Researcher: The target is a DUF6922 domain-containing protein from Treponema: MFFADYETHKKEQISQSILWEYDTKAPDWDWNIMSKIVVARVLEYGRPEDYYAMFQLYGGFERVKNIVVQIPHLSPKELNWSCLLFDLKKEDFLCCKRTLSRKLHLNC

The starting binder is a nanobody: QVQLVESGGGMVQPGGSLRLSCAASGFTFSKYQMSWVRRAPGKGPEWVSTIDEDGSETDYADSVKGRFTISRDNAKNTLYLQMNSLKPEDTALYYCAKLGGGGGSGGAYWGQGTQVTVSS

Co-folded model of the target and the binder:
């Protein structure tokens, strides 16, 4: 499983380069309030170190899984990759709830 | 018990073709969606393609659309990736992945991967 060893990777930090429009060192930045944005950016652009940092920051696989399913908009890349990484079905995601047709698409 | 064994990787020149295979065992193959994922040196994993249980629906990353074709043979428990018009950017370790199954596990099950190297 990818990143299953994240507990041994404690020094990694989320790269500023994947959060380029945000000042993550500003006093009003809150990693918990911004968690859905940060997680989506790691899923789209993250390097291995960004994944390790994400799992450490947000408290492991299950907690990050719960964040990802609540993200209101995911690209096809983010959605398909999230299903693989977290062993999820598209029906598990808020952006893909059953109000859509049976064939889930890019409406995320 | 789940086993996924990728094969068919190798070295190829730009513009060349390769066909990857993934032999599956330890589960009812036809019940699960399957994917290809790749990891290039120094980069995070990249989803490549997904195929549904009976092969009727497929999806591809934009970077491979029109060049790669995912397919499956449920009678042989085998997943395939036909890769045409290969580019140096396609150089990566390619993994076969089983989706679904409702695990409390740490994600989808993966094979050990097969290396694809595209260089002149």
């Amino acid at each position: 499983m990818f990143f299953a060893d994240y507990e041994t990777h404690k020094k990694e930090q989320i790269s500023q380069s994947i959060l380029w429009e945000y000042d993550t060192k500003a006093p009003d930045w809150d990693w918990n309030i911004m968690s859905k944005i940060v997680v989506a950016r790691v899923l789209e652009y993250g390097r291995p170190e960004d994944y390790y940092a994400m799992f450490q920051l947000y408290g492991g696989f299950e907690r990050v899984k719960n964040i990802v399913v609540q993200i209101p908009h995911l690209s096809p890349k983010e959605l398909n990759w999230s299903c693989l990484l977290f062993d999820l079905k598209k029906e598990d995601f808020l952006c893909c709830k059953r109000t859509l047709s049976r064939k889930l698409h890019l409406n995320c | 018990q789940v086993q996924l064994v990728e094969s068919g990787g190798g070295m190829v020149q730009p513009g060349g073709s390769l066909r990857l295979s993934c032999a599956a065992s330890g589960f009812t193959f036809s019940k699960y969606q399957m994917s290809w994922v790749r990891r290039a040196p120094g980069k995070g994993p990249e989803w490549v393609s997904t195929i549904d249980e009976d092969g009727s629906e497929t999806d591809y990353a934009d970077s491979v659309k029109g060049r790669f074709t995912i397919s499956r043979d449920n009678a042989k428990n085998t997943l395939y990736l036909q890769m045409n018009s290969l580019k140096p950017e396609d150089t990566a370790l390619y993994y076969c992945a089983k989706l679904g199954g409702g695990g409390g596990s740490g994600g989808a099950y993966w094979g050990q991967g097969t290396q694809v190297t595209v260089s002149s």

How does it sit?

Modeller: Binder Ser35, Val37, Trp47, Leu99, Ala108 and Trp110 surround Leu84 on a target helix. The framework also covers target Phe2 and Trp81, while the CDR3 backbone hydrogen-bonds to target Leu84 and Asp87. Numbering is sequential along each chain, without an antibody scheme. Every structure and binding outcome here is a computed prediction, not a measurement.

Researcher: The first round puts serine in place of Leu99, which rests on target Leu84, and threonine in place of Ser105, which grazes target Glu62. Favourable or unfavourable?

Modeller: Strongly favourable, as predicted, so this becomes the incumbent, the design that further swaps build on. Ser99 fits against target Cys83 and Leu84, and binder Tyr32 and Thr50 gain contacts with target Lys89 and Asn80. Thr105 has no lasting partner, so the smaller residue at 99 may matter more, but the swaps aren't separated.

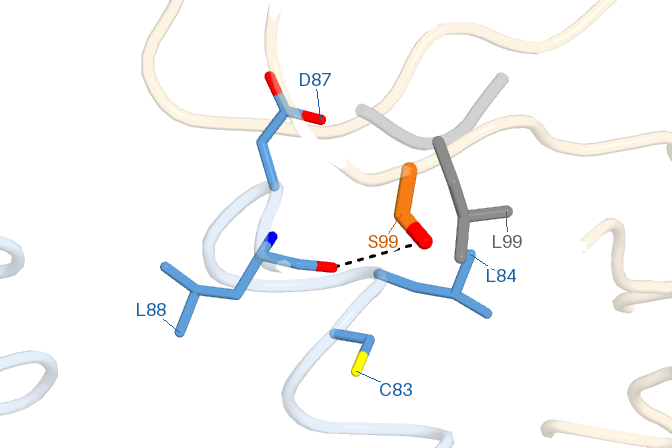
Serine (orange) in place of Leu99 (gray), with target Cys83, Leu84, Asp87 and Leu88 (blue). Dashes in these pictures mark polar contacts in a single prediction; a bond that most other predictions lack is treated as absent in the text.

Researcher: Binder Gly107 in CDR3 brushes target Met1, Leu84, Leu85 and Asp87. What does tyrosine in its place do to binding?

Modeller: Predicted binding is greatly impaired. The tyrosine finds no stable contact, and the binder shifts, losing contacts with target Phe2, Asn80 and Lys89. The loop may lack room for a ring here.

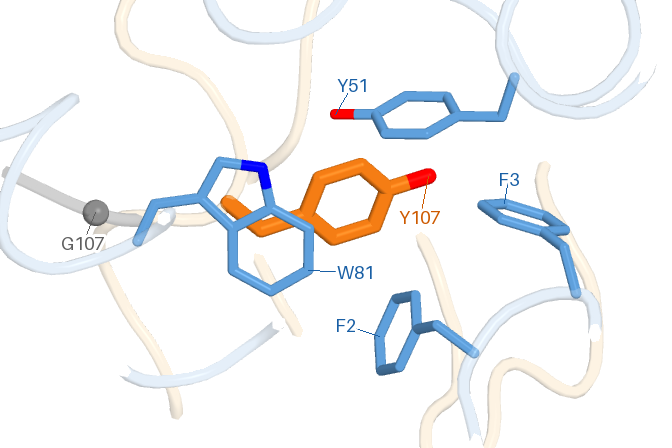
Tyrosine in place of Gly107, with the old binder overlaid on the new pose, and target Phe2, Tyr51 and Trp81.

Researcher: In CDR1, Gln33 skims target Asn80, Cys83 and Lys90. Does arginine in its place bind better or worse than the incumbent?

Modeller: Worse, by prediction. Arg33 has no steady partner, and the pose shifts, although binder Glu46 gains a salt bridge with target Lys77. A positive charge probably sits poorly near target Lys90.

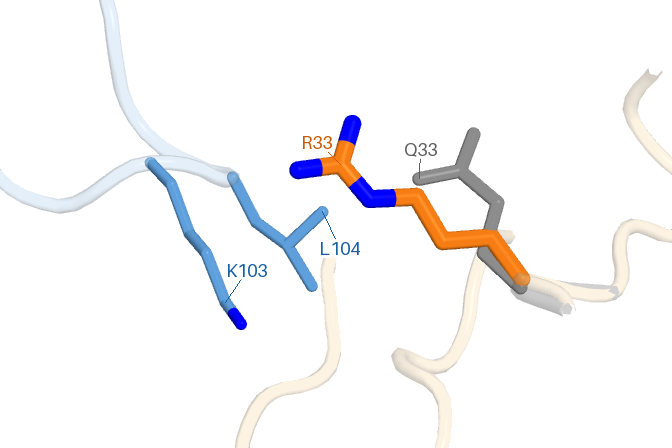
Arginine in place of Gln33, with the old binder overlaid on the new pose, and target Lys103 and Leu104.

Researcher: Take lysine in place of that same Gln33, plus glutamine in place of Ser99, which lies against target Cys83 and Leu84. Better, worse or the same?

Modeller: Far worse in the model. The binder shifts, Lys33 holds nothing steadily, and Gln99 only grazes the target. Charge repulsion at 33 and crowding at 99 could both contribute.

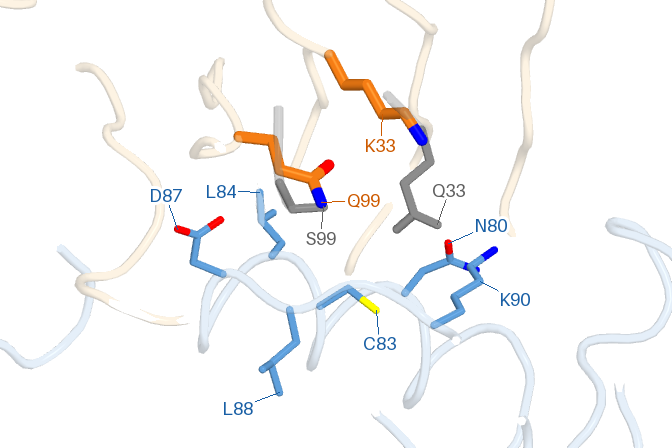
Glutamine in place of Ser99 and lysine in place of Gln33, with target Cys83, Leu84 and Lys90.

Researcher: Tighter or looser with only aspartate in place of Ser99, beside target Cys83 and Leu84?

Modeller: Much looser, as computed. Asp99 gives up both contacts and just brushes target Asp87. A carboxylate probably suits neither the nonpolar patch nor that acidic neighbour.

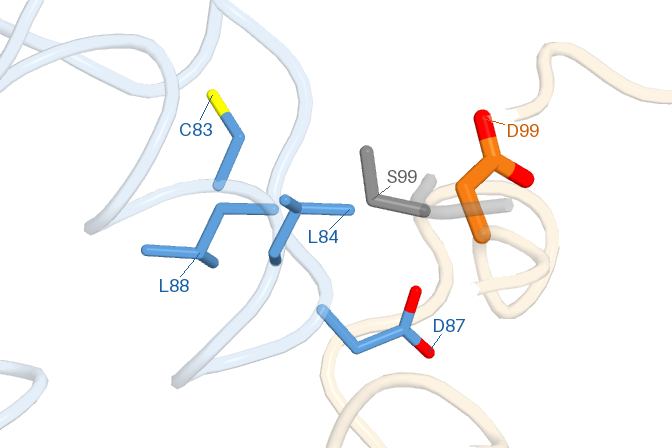
Aspartate in place of Ser99, with target Cys83, Leu84 and Asp87.

Researcher: Binder Gly100 makes backbone hydrogen bonds to target Asp87 and Leu88, and binder Gly106 lightly touches target Met1, Phe61, Leu85 and Phe86. Would I regret ordering arginine in place of Gly100 with phenylalanine in place of Gly106?

Modeller: Probably; predicted binding gets worse. Both new side chains reach target Met1, but the pose shifts and the bond to target Leu88 goes. The loop may need glycine's flexibility at one or both positions.

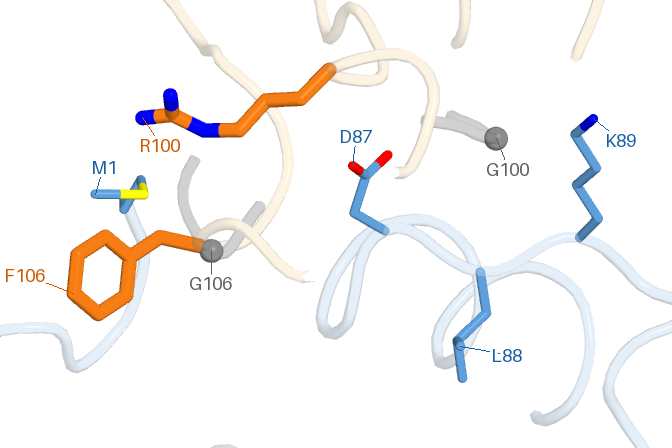
Phenylalanine in place of Gly106 and arginine in place of Gly100, with target Met1, Asp87 and Leu88.

Researcher: Is alanine alone in place of Gly100, which makes those backbone bonds, favourable or unfavourable?

Modeller: Unfavourable, the prediction says. Ala100 touches target Asp87 and keeps that bond, but again the binder shifts and loses the bond to target Leu88. Even a methyl group seems to disturb this backbone geometry.

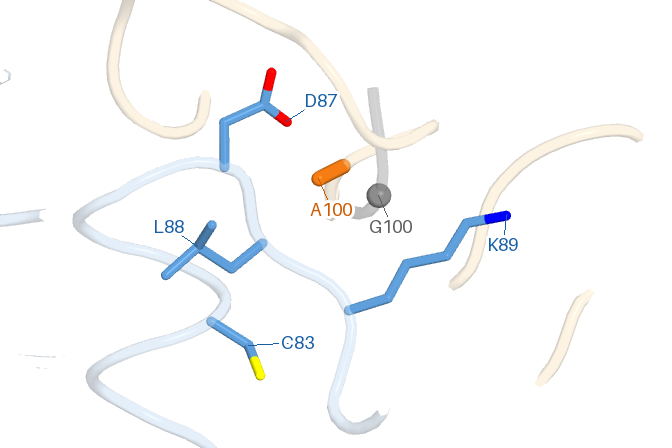
Alanine in place of Gly100, with target Asp87, Leu88 and Lys89.

Researcher: How would you characterise glutamate in place of Gln33, which only skims target Asn80, Cys83 and Lys90?

Modeller: Improved binding is predicted, making this the new incumbent. Glu33 lies against target Lys90 and forms a salt bridge with it, while binder Asp59 loses its own. Binder Glu57 also gains contacts with target Lys103 and His105. Charge complementarity would explain why glutamate helps where arginine hurts.

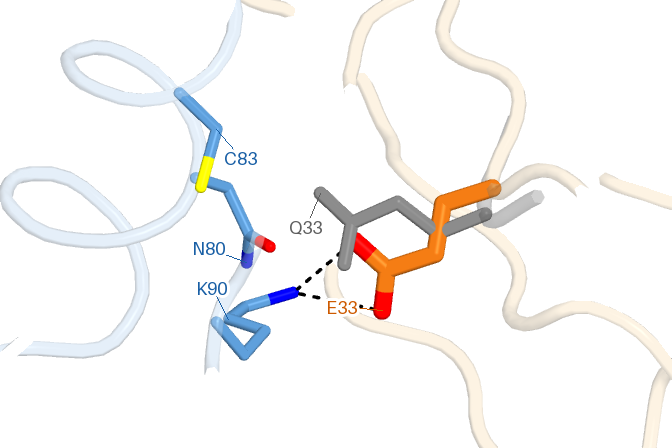
Glutamate in place of Gln33, with target Asn80, Cys83 and Lys90.

Researcher: Binder Gly102 grazes target Asp87. Does aspartate in its place leave binding better or worse?

Modeller: Neither; modelled binding looks about equal, so glycine stays. Asp102 still hardly meets target Asp87, perhaps too distantly for the like charges to matter.

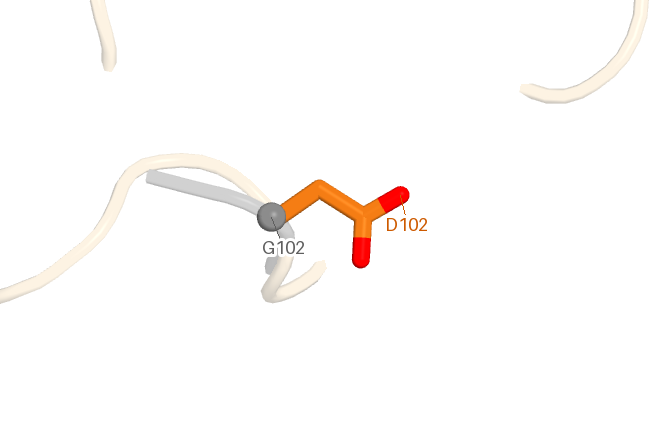
Aspartate in place of Gly102, with no target residue near enough to draw.

Researcher: Now phenylalanine in place of Asp59, which hydrogen-bonds to target Asn80, and tryptophan in place of Ser99, against target Cys83 and Leu84. Better, worse or the same?

Modeller: Far worse, by prediction. No reliable pose emerges, so contacts can't explain it, though a tryptophan could plausibly overfill position 99.

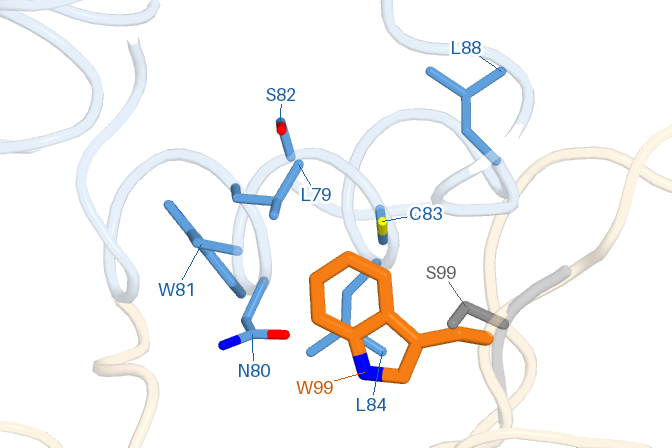
Tryptophan in place of Ser99, overlaid on the earlier pose, with target Cys83, Leu84 and Leu88.

Researcher: Binder Ser35 rests on target Leu84, and binder Gly106 skims target Met1, Phe61 and residues 85 to 87. Tighter or looser with methionine in place of each?

Modeller: Much looser in the model. The binder docks differently, with Met35 on target Phe2 and Trp81, and Met106 on target Phe3, Pro48, Tyr51 and Trp81. The longer side chains may not fit the original arrangement.

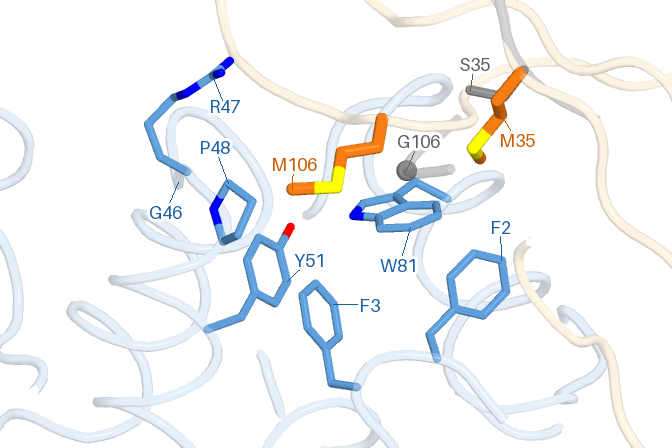
Methionines in place of Gly106 and Ser35, with the old binder overlaid on the new pose, and target Phe2, Tyr51 and Trp81.

Researcher: In CDR2, Thr50 touches target Asn80 and Asp59 hydrogen-bonds to it. Would I regret leucine in place of Thr50 with tyrosine in place of Asp59?

Modeller: Probably; expected binding falls sharply. Leu50 only brushes target Asn80 and Lys90, Tyr59 turns to target Leu106, and binder Ser99 loses target Leu84. The target asparagine's amide likely prefers the smaller polar pair.

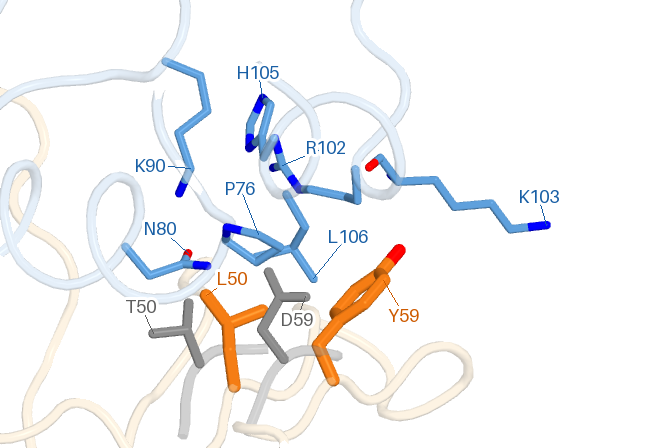
Tyrosine in place of Asp59 and leucine in place of Thr50, with target Asn80, Lys90 and Leu106.

Researcher: Binder Met34 has no lasting target contact. Is leucine in its place favourable or unfavourable?

Modeller: Neither; it is predicted to be neutral, and methionine stays. Leu34 doesn't engage either, probably because it faces the nanobody's core. Binder Asp54 gains a salt bridge with target Lys103 without evident benefit.

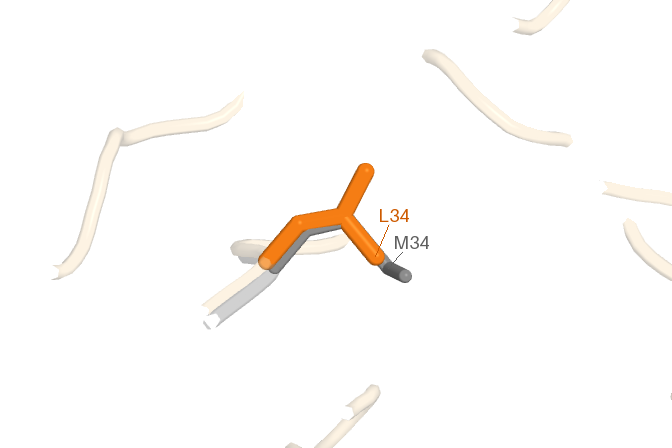
Leucine in place of Met34, with no target residue near enough to draw.

Researcher: What comes of tryptophan in place of Ser35, which sits on target Leu84, with methionine in place of Ala97, which grazes it?

Modeller: Severely impaired binding, as computed. In a different pose, Trp35 meets target Phe2, Arg47, Pro48 and Tyr51, and Met97 meets target Trp81. The added bulk probably fills the space that target Leu84 needs.

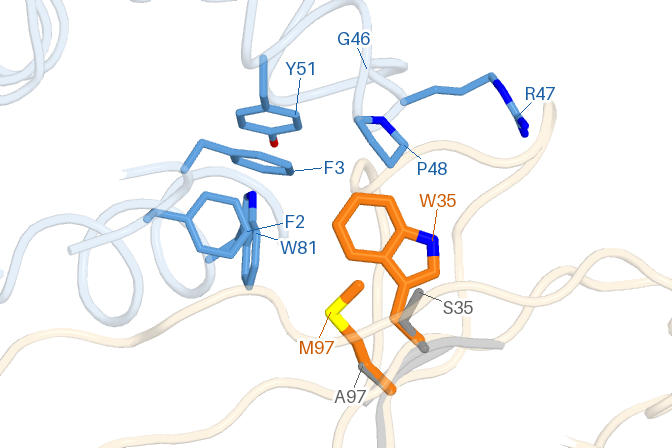
Tryptophan in place of Ser35 and methionine in place of Ala97, with the old binder overlaid on the new pose, and target Phe2, Tyr51 and Trp81.

Researcher: Binder Glu33 pairs with target Lys90, and binder Gly107 brushes target Met1 and residues 84 to 87. Better or worse with arginine in place of each?

Modeller: Worse, the model suggests. Arg107 reaches target Met1 and Phe61, but the pose shifts and Arg33 has no stable partner. Losing the salt bridge is a likely cause, though either swap could contribute.

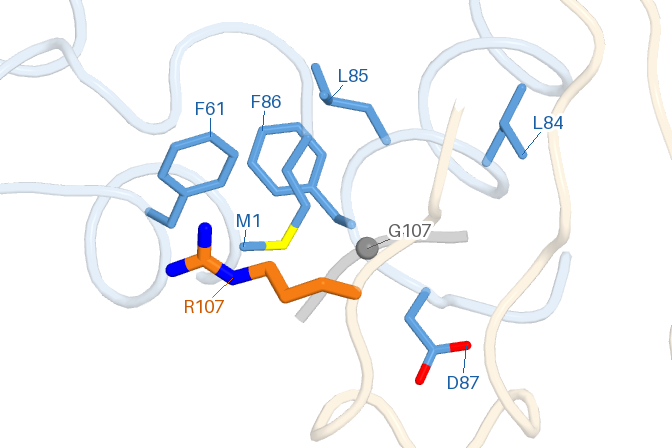
Arginine in place of Gly107, with target Met1, Phe61 and Leu84.

Researcher: Consider methionine in place of the lightly engaged Gly106, and histidine in place of Ala108, which holds target Leu84 through packing and a backbone hydrogen bond. Better, worse or the same?

Modeller: Far worse, as modelled. The binder shifts, taking Met106 to target Phe2 and Trp81, and His108 to target Lys77 and Glu78. Contacts with target Leu84, Asp87 and Lys90 are lost, suggesting that the bulkier loop can't seat as before.

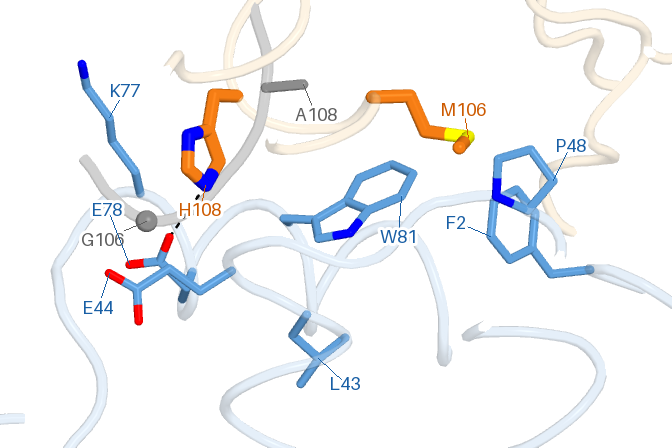
Methionine in place of Gly106 and histidine in place of Ala108, with the old binder overlaid on the new pose, and target Lys77, Glu78 and Trp81.

Researcher: Binder Ser35 and Ser99 both touch target Leu84, the latter also target Cys83. Tighter or looser with valine in place of Ser35 and tyrosine in place of Ser99?

Modeller: Far looser, by prediction. Val35 keeps target Leu84; Tyr99 loses it, but retains target Cys83 and hydrogen-bonds to the backbone of target Leu88. Binder Glu33 loses its salt bridge, perhaps because the extra bulk holds the surfaces apart.

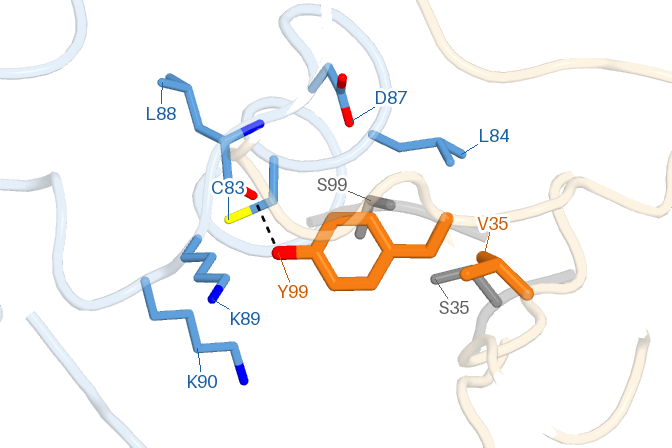
Tyrosine in place of Ser99 and valine in place of Ser35, with target Cys83, Leu84, Leu88 and Lys90.

Researcher: Would I regret tryptophan alone in place of Ala108, the backbone partner of target Leu84?

Modeller: Probably; computed binding is much worse. There is no dependable pose to read contacts from, but such a close backbone approach may leave no room for an indole ring.

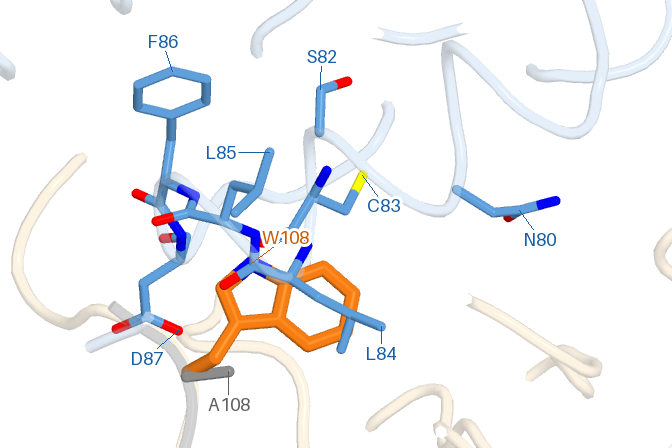
Tryptophan in place of Ala108, overlaid on the earlier pose, with target Leu84, Leu85 and Asp87.

Researcher: Take leucine in place of Ser99, against target Cys83 and Leu84, and serine in place of Thr105, which has no steady partner. Favourable or unfavourable?

Modeller: Unfavourable, as predicted. Leu99 touches the same residues and Ser105 grazes target Asp87, but binder Asp59 and Gly101 lose their hydrogen bonds to target Asn80 and Asp87, although binder Thr50 gains one. Leucine may be too large for the best fit, but this reversal again changes both positions together.

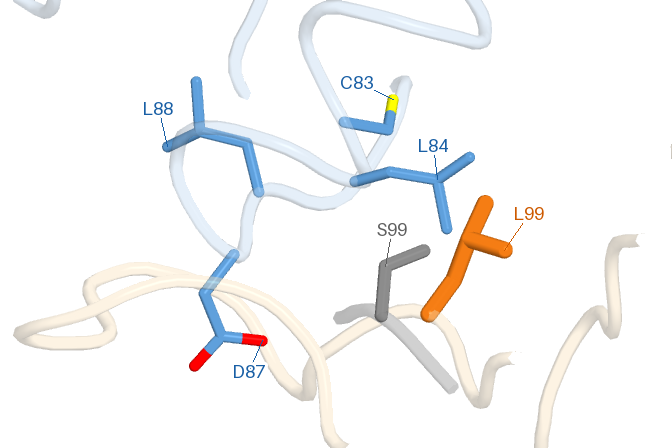
Leucine in place of Ser99, with target Cys83, Leu84 and Asp87.

Researcher: Which design comes out best overall?

Modeller: The one carrying Glu33, Ser99 and Thr105, which has a confidently modelled interface and is predicted to bind far better than the start: QVQLVESGGGMVQPGGSLRLSCAASGFTFSKYEMSWVRRAPGKGPEWVSTIDEDGSETDYADSVKGRFTISRDNAKNTLYLQMNSLKPEDTALYYCAKSGGGGGTGGAYWGQGTQVTVSS

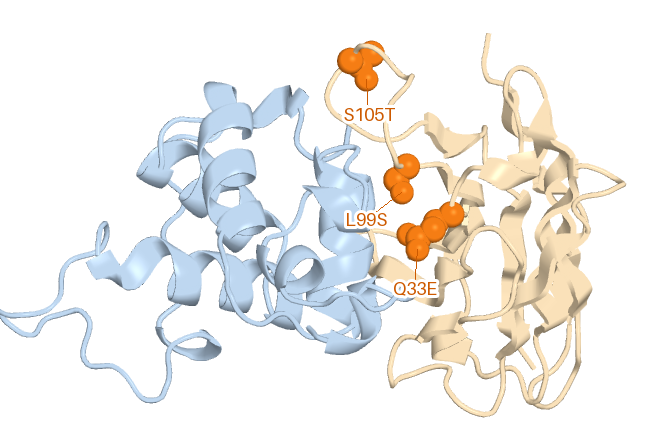
The whole final complex, with the target pale blue, the binder pale orange and the side chains that differ from the start as orange spheres.

Researcher: What does this target want from a binder?

Modeller: The predictions favour small, uncharged side chains around target Leu84: serine at binder positions 35 and 99, and alanine at 108. They favour glycine at 100, whose backbone bonds to target Asp87 and Leu88, and at 107. The case for keeping binder Ser35 and Gly106 rests only on paired swaps.

Around that centre, they favour an acid at binder position 33 facing target Lys90, and the polar pair Thr50 and Asp59 facing target Asn80. Binder Ser56 and Glu57 engage target Lys103, while the framework's Val37, Pro45, Trp47 and Trp110 supply a nonpolar surface for target Met1, Phe2, Phe3 and Trp81.

They disfavour positive charge at 33, aspartate at 99, and added bulk around target Leu84 or at the close-fitting CDR3 positions. Larger side chains there often find new contacts, but at the cost of the arrangement that is predicted to bind best.